# Designing a minibinder for a Gilliamella MutS-like protein

The target is the DNA mismatch repair protein MutS-like N-terminal domain-containing protein from Gilliamella.

Target sequence: MNFSEKLAAQSKFKGILLFNDGVFLRAYNEGVYILTELLGYDFKVNAMQLKKYNYRWVVTCAFPLNKLNVRLPNAELTEFGSRYNYAYDIKDYSRWFAQYCHNENHATPVSLEVDEQHLSEKSVNSCRAIKCSDGVFLKLNQKQVNYLSNWQQGYYPSEIDTKFIQSLKKILLTHHNPTD

Starting binder: NDDELYYYYEDYYQAFKQGEFDEEMLAGLIQLFQKAKENGNEEIAQGALKIIYKFLGFDDDDQ

This is the structural model for those sequences.
């Protein structure tokens, strides 16, 4: 289903169409209205104006594919993803949608800083090096063990493998001073 | 298109913030990083890498 077909199908359906999009289910327009305004989900709503489609405004949101049964337990599976029947008032939707269509500037700021205060605590244990008689032992945290266990040549871009090596090098250089 | 890169990045960032980020999302975010790099979008490329590094348990030092 191409993009124009998705928007047309959503406009004709009385409810939410959810389209498979990799690891996400994605909603457009009326589906976003139902999810966020009528069902009260706290999803990030992204509004964009599409030059390729005659500067048409589109709103979108998504949630993880594996959360479908938690979020919409009665959703019906389809070839393109899923659908969920839900009544809504077209005039209320149109009023809601219009609030996104008044600004030529993007209303969506891209946050490139990862806020560590909002991140899950995944790196509680730090990596350490332990000197022994004929070498050095490295104590790897569980995340580093998972990375190495899943590693295959060419699976990760070189930037990622390089960053891992740099993290180990930093630990080894910090630990070479025995007074510590 | 760079517009698609921005909202895909937002989806991954939201999932990561909510503790819903997993190995399947890691693979998808790596693809987003490569696409952003191909398009010359360094802002999205760096944002994706920061999430990847944090998820994989690498040190957060900016070198």
């Amino acid at each position: 289903m191409n993009f124009s077909e998705k928007l047309a199908a959503q406009s004709k359906f009385k409810g939410i169409l959810l389209f498979n999009d990799g690891v996400f289910l994605r909603a457009y327009n009326e589906g976003v209205y139902i999810l966020t305004e009528l069902l009260g989900y706290d999803f990030k709503v992204n509004a964009m104006q599409l030059k390729k489609y005659n500067y048409r405004w589109v709103v979108t949101c998504a949630f993880p594919l594996n959360k479908l049964n938690v979020r919409l337990p009665n959703a019906e599976l389809t070839e393109f993803g899923s659908r969920y029947n839900y009544a809504y008032d077209i005039k209320d939707y149109s009023r809601w949608f219009a609030q996104y269509c008044h600004n030529e500037n993007h209303a969506t700021p891209v946050s490139l800083e990862v806020d560590e205060q909002h991140l899950s605590e995944k790196s509680v244990n730090s990596c350490r090096a332990i000197k022994c008689s004929d070498g050095v032992f490295l104590k790897l945290n569980q995340k580093q063990v998972n990375y190495l266990s899943n590693w295959q040549q060419g699976y990760y871009p070189s930037e990622i493998d390089t960053k891992f090596i740099q993290s180990l090098k930093k630990i080894l250089l910090t630990h070479h001073n025995p007074t510590d | 298109n760079d517009d698609e890169l921005y909202y895909y990045y937002e989806d991954y960032y939201q999932a990561f913030k909510q503790g819903e980020f997993d190995e399947e999302m890691l693979a998808g975010l790596i693809q987003l990083f490569q696409k952003a790099k191909e398009n010359g979008n360094e802002e999205i490329a760096q944002g994706a890498l920061k999430i990847i590094y944090k998820f994989l348990g690498f040190d957060d030092d900016d070198q």

All structures, and the effect of every sequence change, come from computer predictions rather than measurements.

## The first and second helices

Binder Phe33 rests against target Pro157 and Glu159. Any binding penalty from Phe33 to Met? None is predicted, and no bonus either, so the starting design remains the current lead. Methionine keeps only Pro157, suggesting that contact with Glu159 is dispensable here.

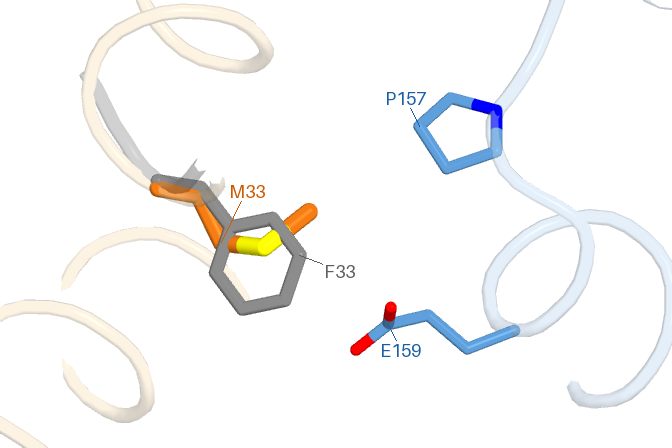
Phe33 to Met, with the old side chain gray, the new one orange, and target Pro157 and Glu159 blue. Throughout, dashed lines are the polar contacts of just the one model drawn; a bond that most other predictions lack is treated as absent in the text.

Binder Tyr12 lies against target Val23 and Phe24. After Tyr12 to Glu, how well does this mutant bind? Probably far less well, and it is dropped. It cannot be placed reliably on the target, perhaps because a charged carboxylate makes a poor cover for this hydrophobic patch.

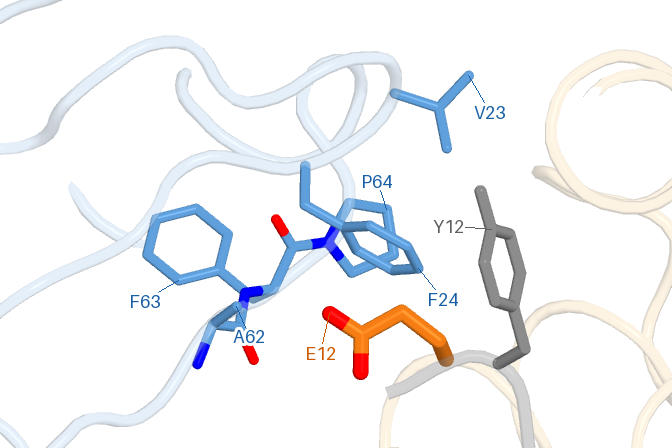
Tyr12 to Glu, laid onto the earlier pose beside target Val23 and Phe24.

Binder Tyr7 contacts target Arg26, Asn46 and Met48. Could Tyr7 to Met weaken the interaction? Unlikely; it is predicted to strengthen it, and this mutant becomes the current lead. Methionine keeps those partners and adds target Thr60, so its flexible chain may fit these strands better than a rigid ring.

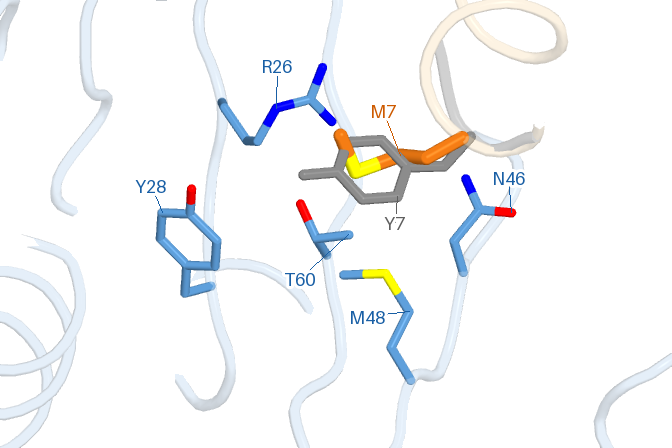
Tyr7 to Met near target Arg26, Asn46, Met48 and Thr60.

Binder Glu10 leans on target Lys44. Briefly: Glu10 to Asn and binding? Predicted binding improves, and Asn10 joins the current lead. It retains Lys44, touches target Val110, and hydrogen-bonds to target Asn46 and the Val110 backbone. Binder Gln14 also gains a hydrogen bond to the backbone of target Ala62. An amide both donates and accepts hydrogen bonds, which probably helps it bridge strand and loop.

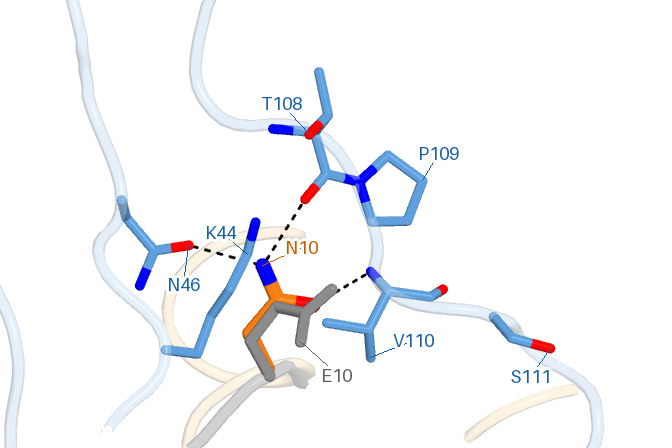
Glu10 to Asn near target Lys44, Asn46 and Val110.

## The tail and the first loop

Binder Asp60 has no lasting partner on the target. Does Asp60 to Glu damage binding? It doesn't; modelled binding is stable, and the current lead stands. Glutamate finds no partner either, which may explain the indifference.

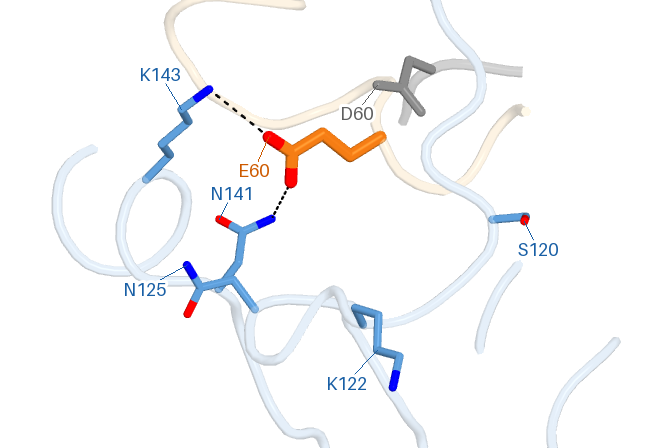
Asp60 to Glu, shown with target Lys122, Asn125 and Lys143.

Binder Phe58 nestles among target Tyr147, Ile160, Lys163 and Phe164. Any binding penalty from Phe58 to Arg? Neither penalty nor bonus is predicted, so Phe58 stays. Arginine makes no persistent contact, while nearby packing rearranges: binder Leu49, for instance, picks up target Ile160 as binder Ile30 releases it. Such adjustments may offset the loss.

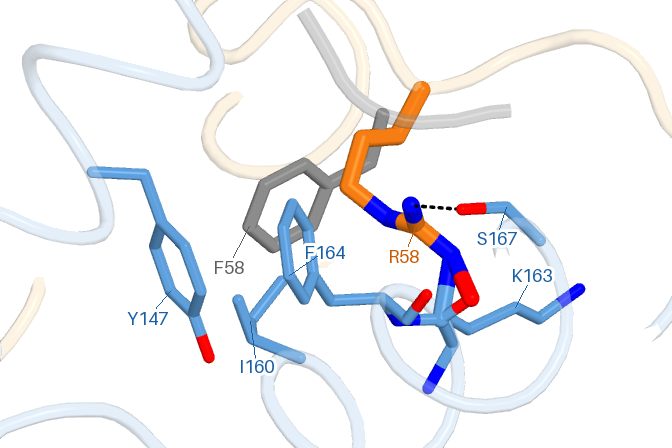
Phe58 to Arg near target Tyr147, Ile160, Lys163 and Phe164.

Binder Gly19 sits in a loop without holding the target. After Gly19 to Ala, how well does the mutant bind? Probably about as well as before, and glycine is kept. The added methyl group engages nothing on the target.

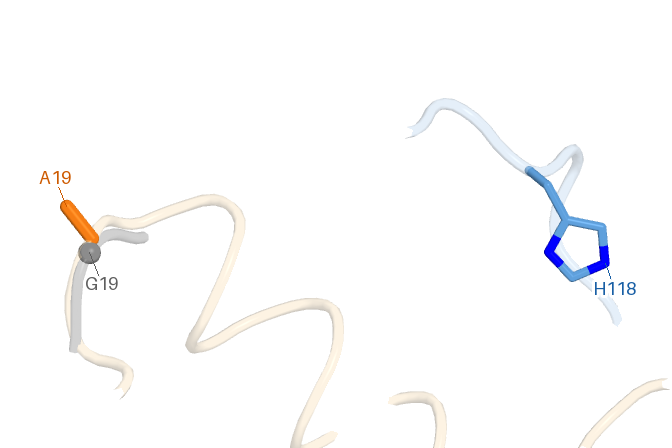
Gly19 to Ala, shown with target His118.

Binder Asp59 also lacks a regular partner. Could Asp59 to Glu weaken the interaction? Unlikely; it is expected to stay similar, leaving the current lead unchanged. Glutamate only grazes target Lys163, apparently too lightly to matter.

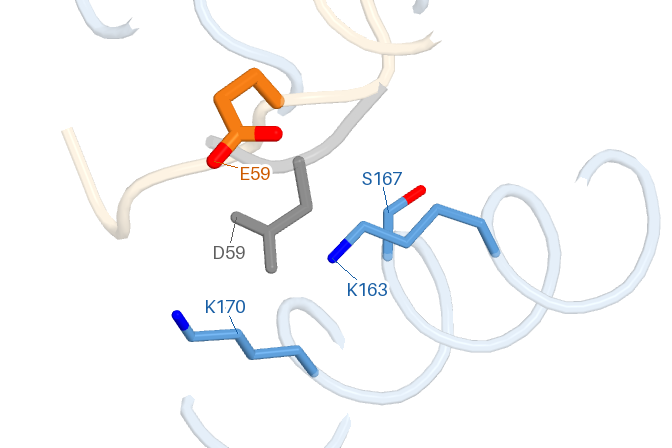
Asp59 to Glu, shown with target Lys163, Ser167 and Lys170.

## The first helix and outlying contacts

Binder Tyr8 touches and hydrogen-bonds to target Asp21, while binder Asn10 links target Lys44, Asn46 and Val110. Binder Gln34 meets target Pro157, and binder Asp59 is free. Briefly: Tyr8 to Lys, Asn10 to Asp, Gln34 to Glu and Asp59 to Glu together, and binding? Predicted binding is greatly impaired, and the mutant is discarded.

Lys8 loses Asp21. Asp10 keeps Asn46 and forms a salt bridge with Lys44 but loses Val110. Glu34 retains Pro157, and Glu59 brushes target Val124 and Asn125. The first-helix losses are plausible causes, though this mutant cannot separate them.

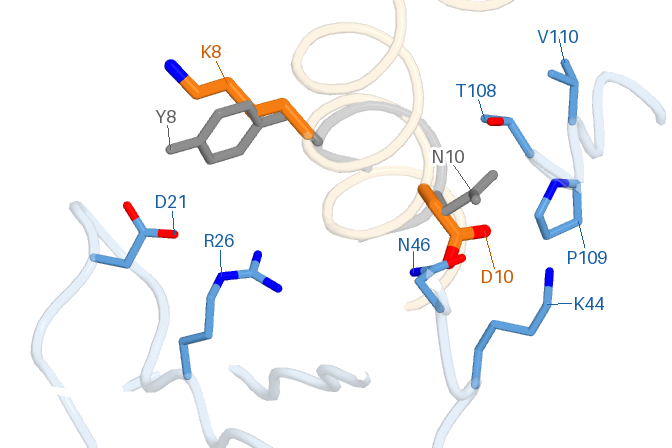
Asn10 to Asp and Tyr8 to Lys near target Asp21, Lys44, Asn46 and Val110.

In the current lead, binder Tyr8 still holds target Asp21. Does Tyr8 to Glu alone damage binding? It does; computed binding suffers badly, so tyrosine stays. Glutamate makes no lasting contact. Since lysine also failed to engage Asp21, the missing ring and hydroxyl seem a better explanation than charge repulsion alone.

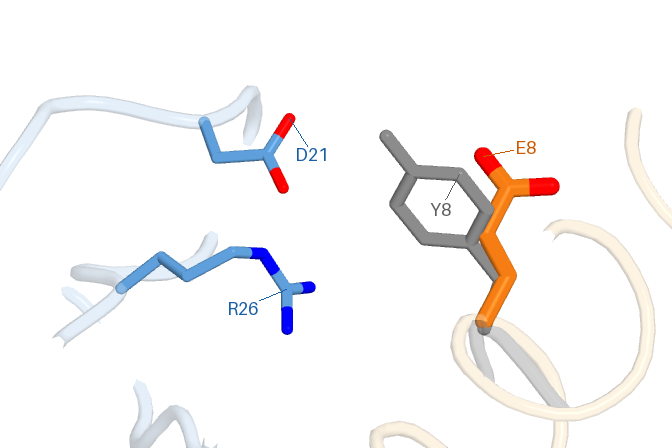
Tyr8 to Glu near target Asp21 and Arg26.

Binder Tyr13 skims target Ser111 and Glu113. Any binding penalty from Tyr13 to Phe? None is predicted, nor any bonus, and the replacement is not kept. Phenylalanine settles against target Val110, and the hydroxyl appears unnecessary.

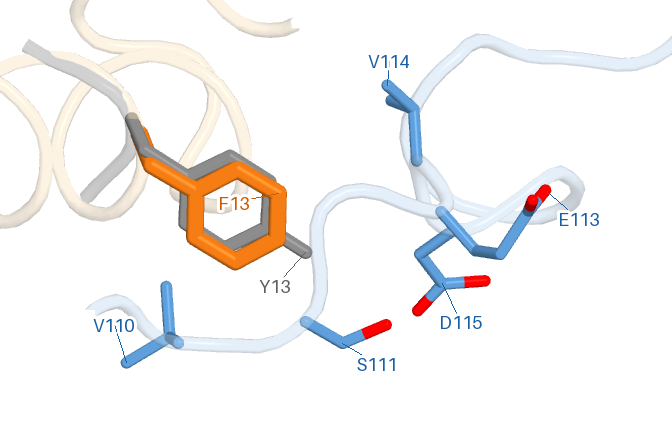
Tyr13 to Phe near target Val110, Ser111 and Glu113.

Binder Gln18 hydrogen-bonds to target Arg71. After Gln18 to Asn, how well does the mutant bind? Probably about as well as the current lead, which stands. The shorter amide loses its hold. Either that bond matters little, or new contacts compensate, such as a salt bridge from binder Asp60 to target Lys170.

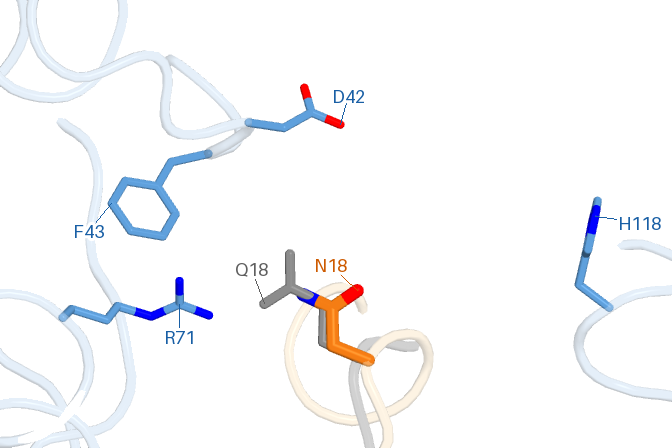
Gln18 to Asn near target Asp42 and Arg71.

## Contacts across the helical bundle

Binder Leu56, in the third helix, rests on target Tyr147. Could Leu56 to Gln weaken the interaction? Unlikely; it is predicted to stay similar, and leucine remains. Gln56 trades that packing for a hydrogen bond from its backbone to target Lys163. Other contacts shift too, suggesting an adaptable region.

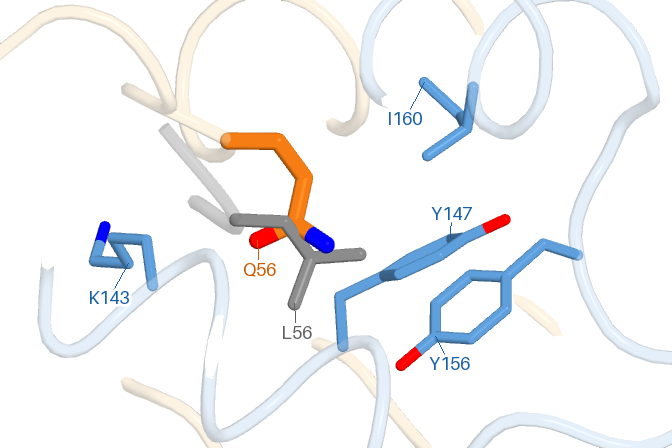
Leu56 to Gln near target Tyr147, Tyr156 and Ile160.

Binder Tyr12 covers target Val23 and Phe24, and binder Glu24 grazes Val23. The binder's Gly57 backbone hydrogen-bonds to target Gln144, and its Phe58 meets target Tyr147, Ile160, Lys163 and Phe164. Briefly, what do Tyr12 to Met, Glu24 to Met, Gly57 to Thr and Phe58 to Leu do to binding? They are predicted to impair it, and none is kept.

Met12 holds only Phe24, while Met24 contacts target Val23 and Asn66. Thr57 touches target Ser126 and hydrogen-bonds to target Asn141, and Leu58 keeps only Lys163 and Phe164. The earlier single replacements make losing Tyr12 more suspect than losing Phe58, but the cause is not isolated.

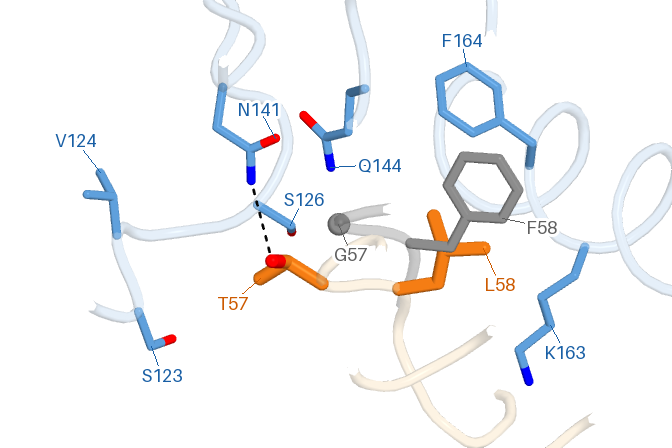
Phe58 to Leu and Gly57 to Thr near target Asn141, Gln144, Lys163 and Phe164.

Binder Gln14 touches target Phe43 and hydrogen-bonds to the target backbone at Lys44 and Ala62. Does Gln14 to Asp damage binding? It doesn't; predicted binding holds steady, and the current lead is unchanged. Aspartate loses Ala62 but keeps Phe43 and the Lys44 bond, which may suffice.

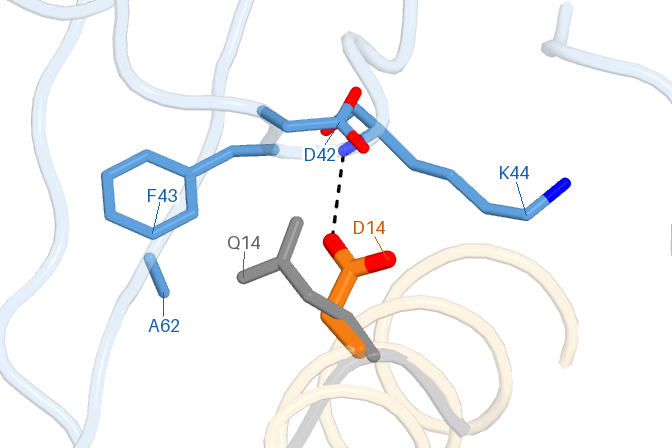
Gln14 to Asp near target Phe43, Lys44 and Ala62.

Binder Phe16 lies on target Leu119, binder Leu26 brushes target Tyr156, and binder Asp59 and Asp62 have no settled partners. Any binding penalty from combining Phe16 to Leu, Leu26 to Ala, Asp59 to Thr and Asp62 to Tyr? None; the prediction is a bonus, and all four replacements enter the current lead.

Leu16, Thr59 and Tyr62 only skim target Leu112, Ser123 and Ser167, respectively, and Ala26 has no regular contact. These contacts do not explain the gain, and no single replacement can be credited.

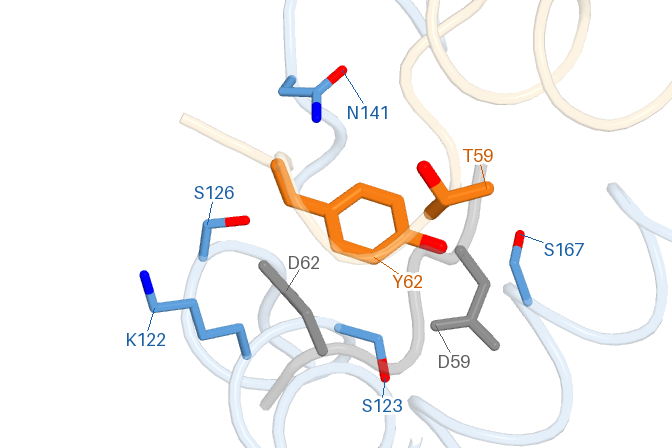
Asp62 to Tyr and Asp59 to Thr near target Ser123 and Ser167, with the old binder laid onto the new pose.

Binder Met7 contacts target Arg26, Asn46, Met48 and Thr60. Binder Asn10 touches target Lys44 and now hydrogen-bonds to target Asn46 and the Thr108 and Val110 backbone. Binder Gln34 is free, and binder Tyr62 skims target Ser167. After Met7 to Tyr, Asn10 to Asp, Gln34 to Glu and Tyr62 to Asp, how well does the mutant bind? Probably far less well, and it is set aside.

The binder shifts position. Tyr7 loses Thr60 and Asp10 loses the backbone bonds, while Glu34 and Asp62 merely graze target Pro157 and Glu121, respectively. Undoing the favorable Met7 and removing the hydrogen-bond donor at position 10 may both contribute.

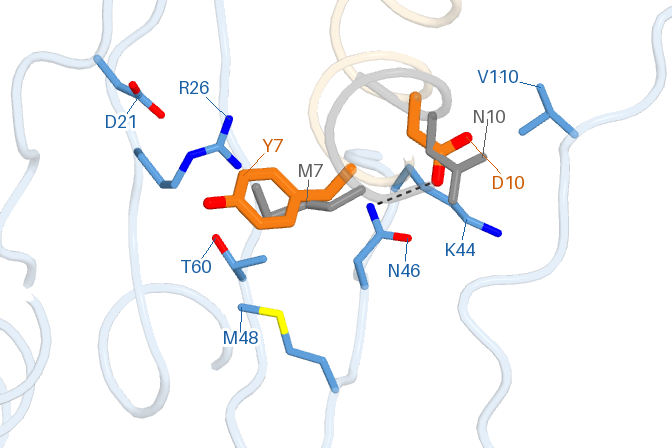
Met7 to Tyr and Asn10 to Asp near target Lys44, Asn46, Thr60 and Val110.

Binder Asn10 and Gln14 hold the target backbone as described, binder Leu49 meets target Glu159 and Ile160, and binder Ile51 brushes target Leu112. Could Asn10 to Tyr, Gln14 to Trp, Leu49 to Trp and Ile51 to Phe weaken the interaction? Yes, they are predicted to weaken it greatly, and the current lead stands.

Tyr10 hydrogen-bonds to the target backbone at Ser111 and Glu113, giving up the bonds to Asn46, Thr108 and Val110. Trp14 bonds to the target backbone at Asp42 instead of Lys44 and Ala62. Trp49 keeps its partners, and Phe51 reaches target Leu119. The bulky rings may not make up for the original polar network, though their individual effects are unknown.

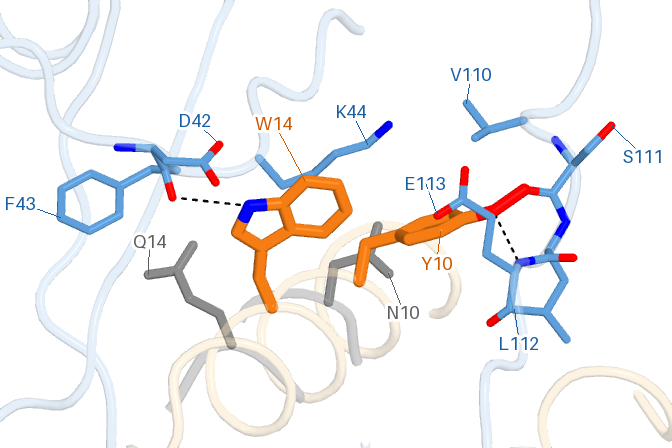
Asn10 to Tyr and Gln14 to Trp near target Asp42, Lys44, Ser111 and Glu113.

## What the target wants from a binder

The best design carries Met7, Asn10, Leu16, Ala26, Thr59 and Tyr62. It has a confidently modelled interface and is predicted to bind far better than the start.

Its sequence: NDDELYMYYNDYYQALKQGEFDEEMAAGLIQLFQKAKENGNEEIAQGALKIIYKFLGFTDDYQ

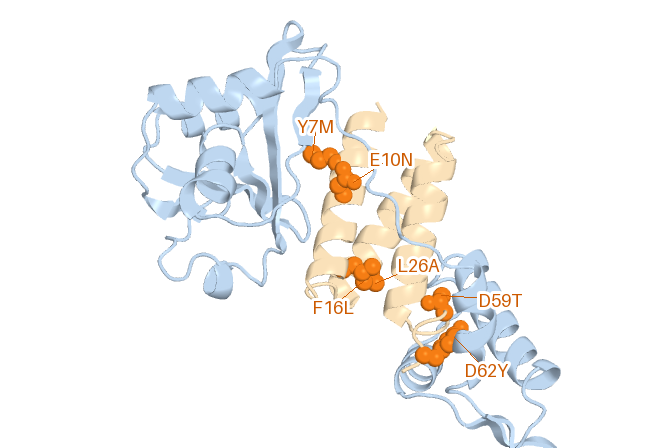
The final complex, with the target pale blue, the binder pale orange and side chains that differ from the start as orange spheres.

The predictions favor an interface carried by the binder's first helix. Position 7 suits flexible, hydrophobic methionine reaching target Thr60. Position 8 suits tyrosine bonded to target Asp21. Position 10 suits a small neutral amide joining target Asn46 to the loop around Val110, and position 12 suits an aromatic ring over target Val23 and Phe24.

Binder positions 13, 14, 18, 19, 33, 56, 58, 59 and 60 each tolerate the single replacement tried, without predicted gain. Leu16, Ala26, Thr59 and Tyr62 are supported only as a set. The predictions argue against glutamate at 8 or 12 and, less certainly because the evidence comes from combined replacements, against lysine at 8, aspartate at 10, methionine at 12 and bulky rings at 10 and 14.